Q: The target is a DUF1653 domain-containing protein: MQQLQIGRVYRHFKGDYYLVEALAKDSESGEPCVIYRKLYGDGGLWVRPLAMFLSKVDREKYPDAEQEYRFALQDIPSAAGHE

The starting binder is a nanobody: QVQLVETGGGLVQPGGSLRLSCTASGFTLGDYFDRWVRQAPGKGLEWLSGIQAYSSTATYADSVKGRFTISRDNAKNTLYLQMNSLQPDDTAVYFCAAIRRVYDKKKKKLKVTLYWGQGTQVTVSS

Computed backbone of the complex, before any changes:
């Protein structure tokens, strides 16, 4: 079971990058939710339940996914051109 | 060879100003959303500002709004961050970051790639 790391970059299995900015609580359900920022497009904020953020890729729907979890923690980049 | 190189950091006194530059080589800035982030000692990354592709529309984190200004010079392939009214809490390594979709010949599809510079140190101390 992976642990959320706030202030870190994650890669979504479809290829886009996000910065996790906060953990918040849904005011109605009390469920913890991840507040994360797109590192593409307009740079807007998204929200998703923590359990869904930390969940594994559905391999029946996405059999060719290159990572196990829907969001994979990334190291802080130290050199350009990494692939 | 794709690179982002930040320059312009240094030591300043509180209330001072610095202008950071981020020059890209191997790809063109301005085709996508470009941004600045920073990392204070012992802390996580903090998004600061971004500037949208093809427009000059800029967004800022509340912590820097009114003090920092992002801009881009497409002719010089350079992203700027003008930082005014600097305070000790602004001490950090500052990074520019770019996301590009690059054709991957091996997989015969577009791949999203995240580029980061090495960072430039800004220290605000009396």
């Amino acid at each position: 079971m992976q642990q959320l790391q706030i202030g870190r970059v994650y890669r979504h299995f479809k290829g886009d990058y996000y910065l996790v900015e906060a953990l918040a609580k849904d005011s109605e359900s009390g469920e913890p939710c991840v507040i994360y920022r797109k590192l593409y497009g307009d740079g807007g904020l998204w929200v998703r339940p923590l359990a869904m953020f930390l969940s594994k890729v559905d391999r029946e729907k996405y059999p060719d996914a290159e990572q196990e979890y829907r969001f994979a923690l990334q190291d802080i980049p130290s050199a350009a051109g990494h692939e | 060879q794709v690179q982002l190189v930040e320059t312009g950091g240094g030591l300043v006194q509180p209330g001072g100003s610095l202008r950071l530059s981020c020059t890209a080589s191997g790809f063109t800035l301005g085709d996508y959303f470009d941004r600045w982030v920073r990392q204070a000692p012992g802390k996580g990354l903090e998004w600061l500002s971004g500037i949208q592709a093809y427009s000059s529309t800029a967004t800022y984190a509340d912590s820097v709004k009114g003090r920092f200004t992002i801009s881009r010079d497409n002719a010089k392939n350079t992203l700027y961050l003008q930082m005014n009214s600097l305070q000790p809490d602004d001490t950090a390594v500052y990074f520019c970051a770019a996301i590009r979709r690059v054709y991957d010949k091996k997989k015969k599809k577009l791949k999203v790639t995240l580029y980061w510079g090495q960072g430039t140190q800004v220290t605000v101390s009396s």

A: All structures and effects on binding here are computed predictions, not measurements.

Q: Numbering the nanobody sequentially, what does R101N do?

A: R101, in CDR3, forms a salt bridge with target D16. The mutation is predicted to destabilize the complex, and no reliable pose emerges. Short, neutral asparagine probably cannot replace that charge pair. The starting design remains the template.

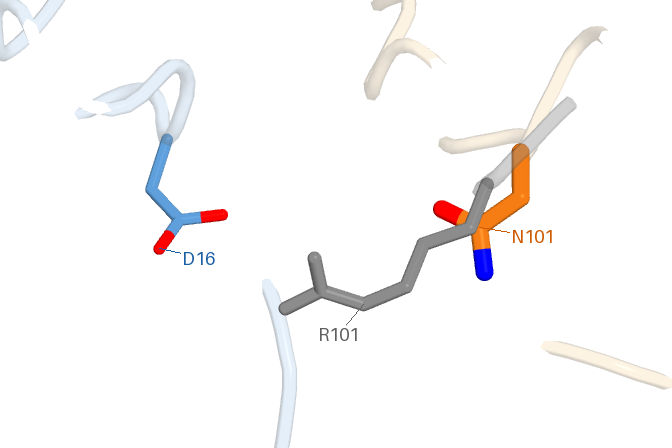
R101N beside target D16, with the old side chain gray, the new one orange and the target blue. Here and below, any dashes link polar atoms that lie close in one sampled model; only those that persist from model to model count as bonds in the text.

Q: What about T113V?

A: T113, also in CDR3, only grazes target Y17. Predicted stability hardly changes, so threonine stays. Valine makes no lasting contact, suggesting that this side chain matters little.

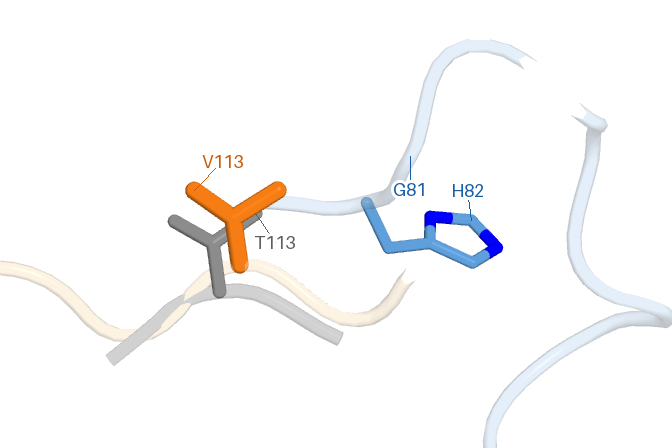
T113V near target G81 and H82.

Q: And G30Y?

A: G30, in CDR1, has no consistent contact with the target. Tyrosine is predicted to stabilize the complex, and this mutant becomes the template. Y30 makes no lasting contact either, but binder R35 now packs against target Y40, and binder L45 against target L19. The benefit may be indirect.

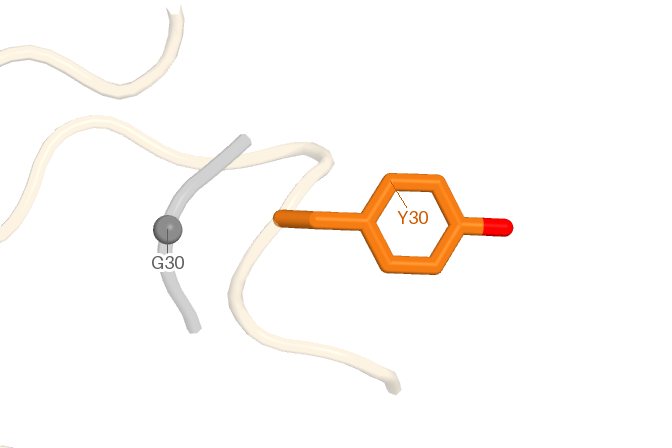
G30Y, with no target residue close enough to show.

Q: What happens with R101F/V112I?

A: R101 pairs with target D16, while V112, in CDR3, lies against target G15 and Y17. The prediction is strong destabilization, so the template stands. No dependable pose is found. Phenylalanine cannot form the salt bridge, a likely cost, though the bulkier isoleucine may contribute.

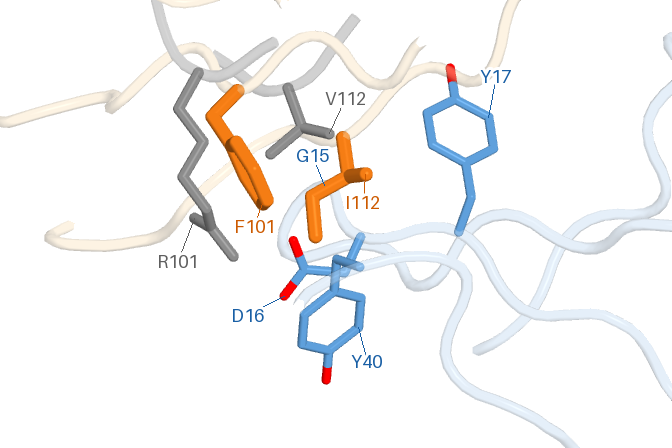
R101F/V112I overlaid on the template's pose, with target G15, D16, Y17 and Y40.

Q: How does F33S/Q52M fare?

A: F33 in CDR1 and Q52 in CDR2 both rest against target G41. The pair is predicted to stabilize the complex and is carried forward. S33 only brushes target Y40 and G41, and M52 brushes G41. The pose shifts, and binder K107 loses its salt bridge to target E66. These sparser contacts do not explain the gain.

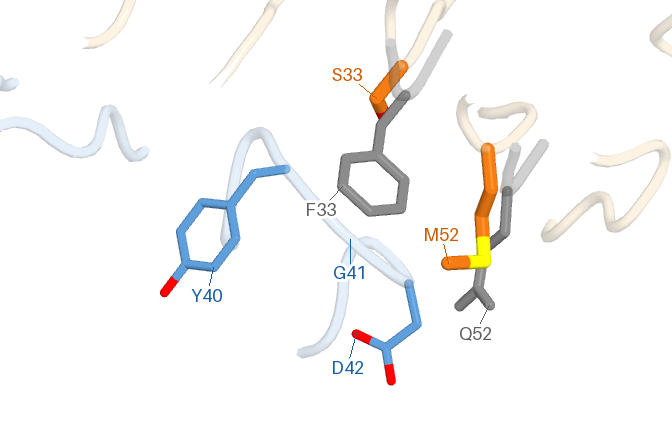
F33S/Q52M beside target Y40, G41 and D42.

Q: What does T59A/L114K do?

A: T59, in CDR2, hydrogen-bonds to the backbone of target D42, and L114, in CDR3, sits against target Y17. Together the mutations are predicted to destabilize the complex greatly, and neither is kept. The pose becomes uncertain. Alanine lacks the hydroxyl, and lysine puts a charge at a hydrophobic contact, so either could be responsible.

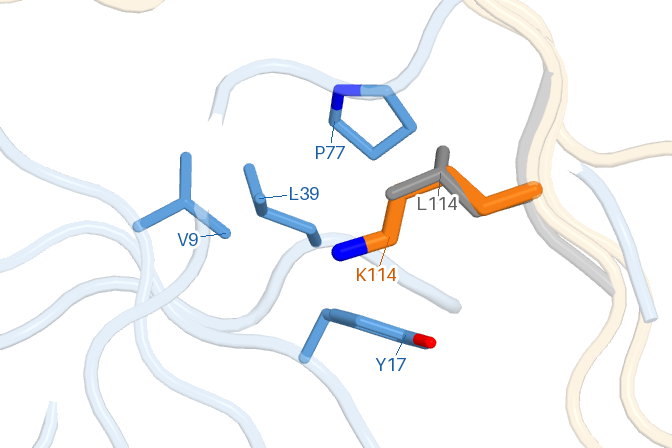
L114K overlaid on the template's pose, with target V9, Y17, L39 and P77.

Q: And S33R/Y115W?

A: S33 lightly contacts target Y40 and G41, while Y115, in CDR3, has no regular partner. A large destabilization is predicted, leaving the template unchanged. R33 packs against target Y40 and W115 against target H82, so the contacts offer no clear reason. Touching more of the target need not help.

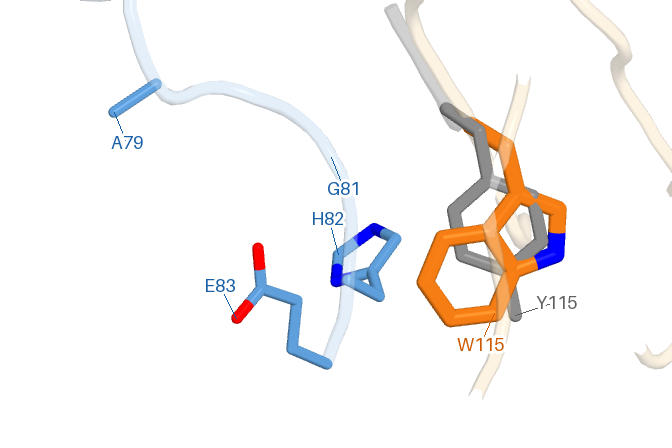
Y115W near target A79, G81, H82 and E83.

Q: What about S33A/I99F?

A: S33 skims the target's Y40 and G41 loop, and I99, in CDR3, leans on target L39. This mutant is predicted to destabilize the complex and is dropped. A33 grazes G41, F99 reaches target Y17 as well as L39, and binder R35 gains hydrogen bonds to the backbone of Y40 and G41. The ring may be too bulky here, but its effect cannot be separated from alanine's.

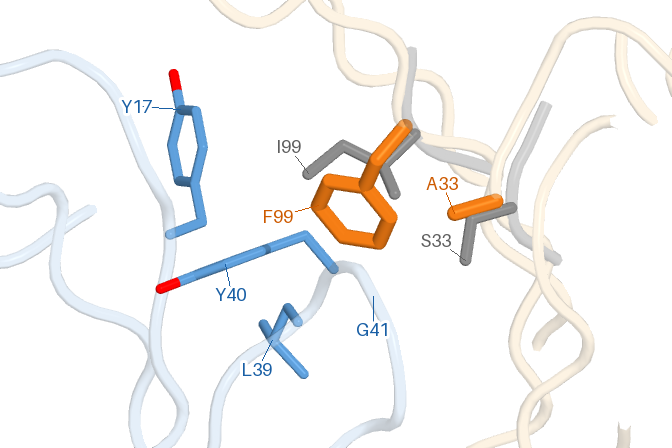
S33A/I99F with target Y17, L39, Y40 and G41.

Q: What does the reversion M52Q do?

A: M52 is in marginal contact with target G41. The computed stability is about the same, and methionine stays. Glutamine packs more fully against G41. Since this mutant retains S33, the earlier gain from F33S/Q52M probably comes mainly from F33S.

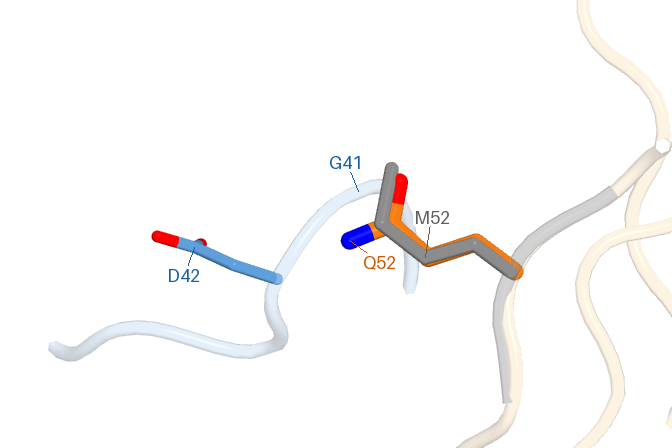
M52Q beside target G41 and D42.

Q: How about M52E/V112I?

A: M52 grazes target G41, and V112 lies along target G15, D16 and Y17. The combination is expected to destabilize the complex, so it is set aside. E52 packs against G41 and hydrogen-bonds to its backbone, binder R35 gains bonds to the backbone of target Y40 and G41, and I112 keeps valine's partners. Glutamate might be repelled by target D42, or isoleucine might fit less well, but the contacts do not settle it.

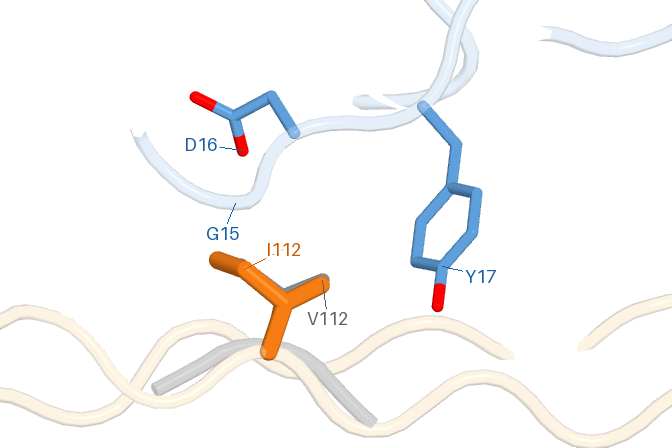
V112I against target G15, D16 and Y17.

Q: What happens with T113A/L114E?

A: T113 has no persistent contact, whereas L114 packs against target Y17. The complex is predicted to be sharply destabilized, and the template stands. No trustworthy pose results. A charge replacing leucine beside the aromatic ring is the likelier cause, although alanine's part is unknown.

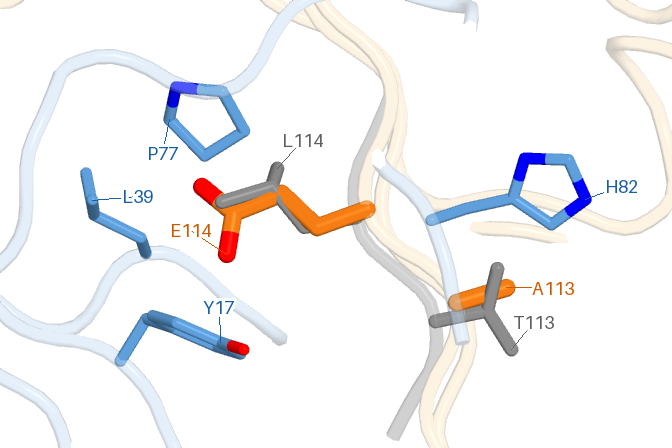
T113A/L114E overlaid on the template's pose, with target Y17, L39, P77 and H82.

Q: And S33D/R35E?

A: Both sit in CDR1, where S33 brushes target Y40 and G41, and R35 rests on target L39 and Y40. The prediction is a stabilized complex, making this the new template. D33 packs against Y40 and hydrogen-bonds to the backbone of G41, while E35 only skims L39 and Y40. Aspartate may anchor this loop by accepting a bond from a backbone amide, but neither mutation can be credited alone.

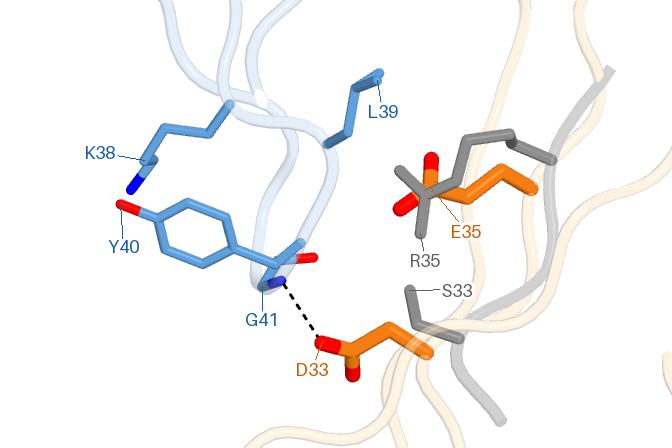
S33D/R35E beside target K38, L39, Y40 and G41.

Q: What does L114D do?

A: L114 still lies on target Y17. Aspartate is predicted to destabilize the complex, so leucine stays. D114 packs against and hydrogen-bonds to target Y17 and H82, including the latter's backbone, and binder W116 gains contact with target L39. These bonds probably fail to repay the cost of taking a charge out of water and losing leucine's hydrophobic surface.

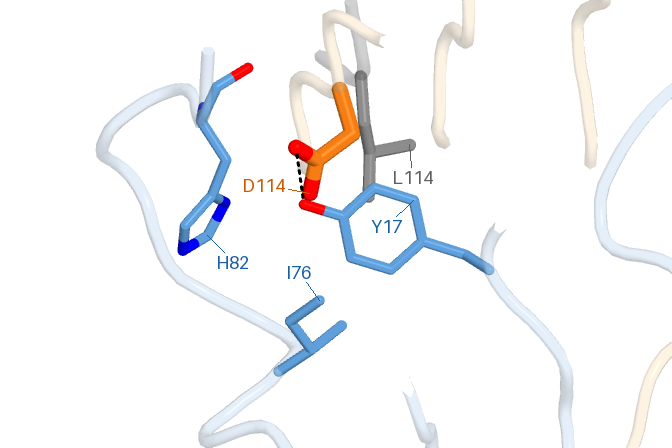
L114D with target Y17, I76 and H82.

Q: How does V112S/L114Y fare?

A: V112 contacts target G15 and Y17, and L114 shares Y17. This pair is predicted to destabilize the complex severely and is not kept. S112 hydrogen-bonds to target D16 and the G15 backbone but leaves Y17. Y114 packs against target Y17, L39 and I76, with a backbone bond to H82. Binder E35 and I99 also gain contacts around target L39 and Y40. Aliphatic side chains may simply fit Y17 better, though the two effects are not separated.

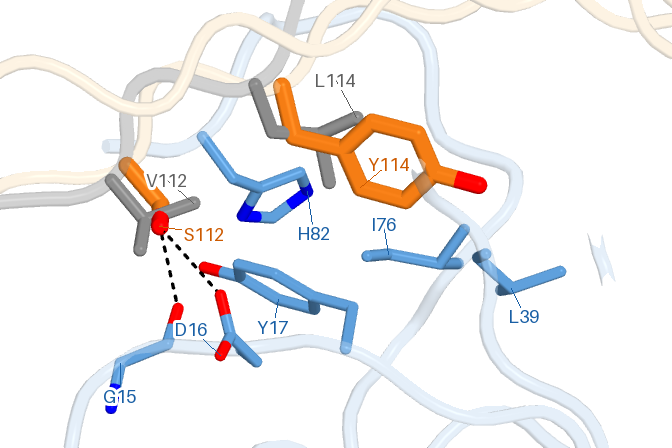
V112S/L114Y among target G15, D16, Y17, L39, I76 and H82.

Q: What about M52Q on the current template?

A: M52 now packs against target G41. The reversion is predicted to leave stability essentially unchanged, and methionine remains. Glutamine makes the same contact, and binder L45 picks up target P77. Either neutral, flexible side chain seems adequate.

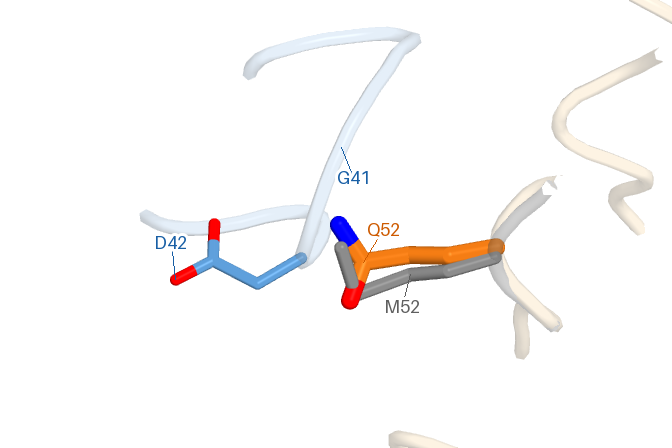
M52Q next to target G41 and D42.

Q: And R101F/K109Y?

A: R101 forms its salt bridge with target D16 and rests on target Y40, while K109, also in CDR3, pairs with target E66. Heavy destabilization is predicted, so both residues stay. The mutant has no reliable pose. Removing two charge pairs at once is the probable reason.

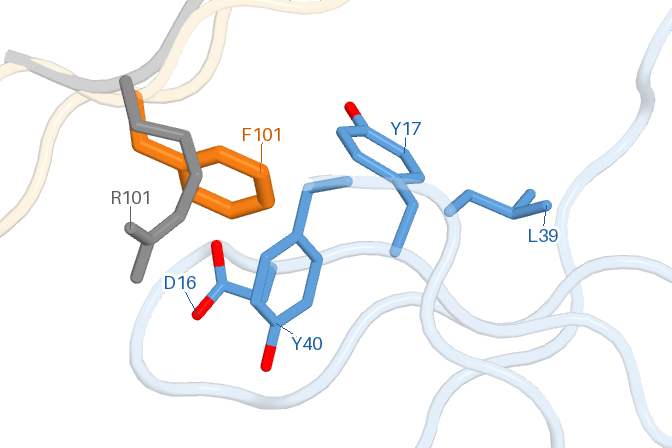
R101F overlaid on the template's pose, with target D16, Y17, L39 and Y40.

Q: What does T59V/V112G do?

A: T59 touches target D42 and hydrogen-bonds to its backbone, and V112 covers target G15 and Y17. The mutant is predicted to destabilize the complex and is discarded. V59 keeps the packing without the bond, and G112 makes only a backbone bond to G15. Binder K107 and K111 replace K109 in pairing with target E66. Either the lost hydrogen bond or the lost valine packing could account for the result.

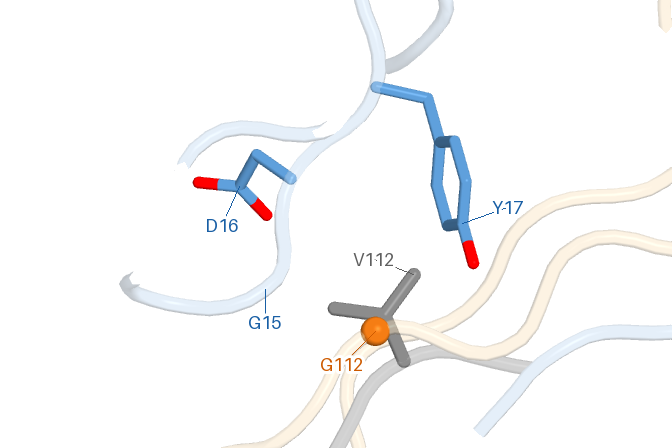
V112G beside target G15, D16 and Y17.

Q: And T59Y?

A: T59 has both its packing and its backbone bond at target D42. Tyrosine is predicted neither to stabilize nor to destabilize the complex appreciably, so threonine stays. Y59 keeps only the packing. The bond therefore looks dispensable, which points toward V112G as the cause of the previous loss.

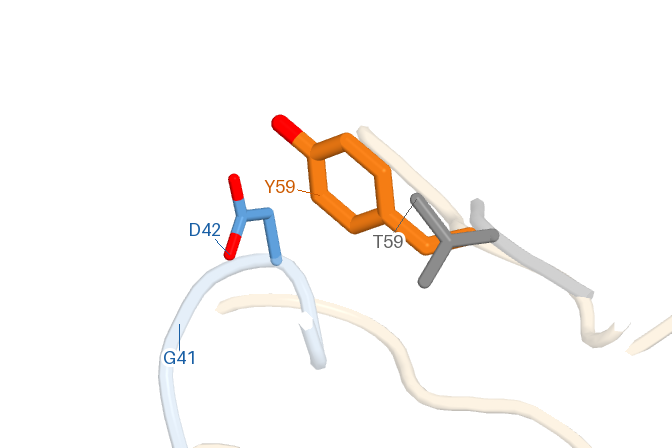
T59Y beside target G41 and D42.

Q: Which design comes out best?

A: It carries G30Y/F33D/R35E/Q52M and is predicted to form a far more stable complex than the starting nanobody, with a confidently modelled interface. Its sequence is: QVQLVETGGGLVQPGGSLRLSCTASGFTLYDYDDEWVRQAPGKGLEWLSGIMAYSSTATYADSVKGRFTISRDNAKNTLYLQMNSLQPDDTAVYFCAAIRRVYDKKKKKLKVTLYWGQGTQVTVSS

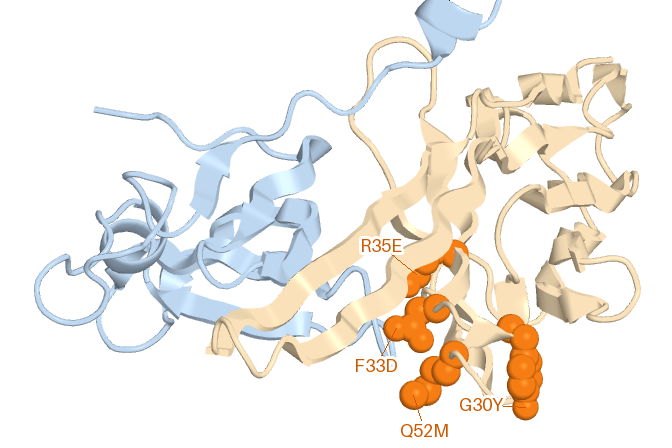
The final complex, with the target pale blue, the binder pale orange and the side chains that differ from the start as orange spheres.

Q: What does this target want from a binder?

A: In CDR3, the predictions favor arginine at 101 to pair with target D16, and modest aliphatic side chains, V112 and L114, against target Y17. I99 rests on target L39, and a lysine meets target E66. The framework also takes part, though its preferences are untested: L45, W47 and W116 pack against target L19, R37 and I76, respectively, and L45 makes a backbone bond to target G7.

Along the target loop from L39 to D42, the predictions favor D33 together with E35, and they accept methionine or glutamine at 52 and threonine or tyrosine at 59. Tyrosine at 30 appears to help without direct contact. They disfavor replacing R101 or putting a charge at 114, and every mutant that alters V112 fares worse, though always alongside a second mutation. Extra hydrogen bonds are not predicted to make up for disturbing the hydrophobic packing around target Y17.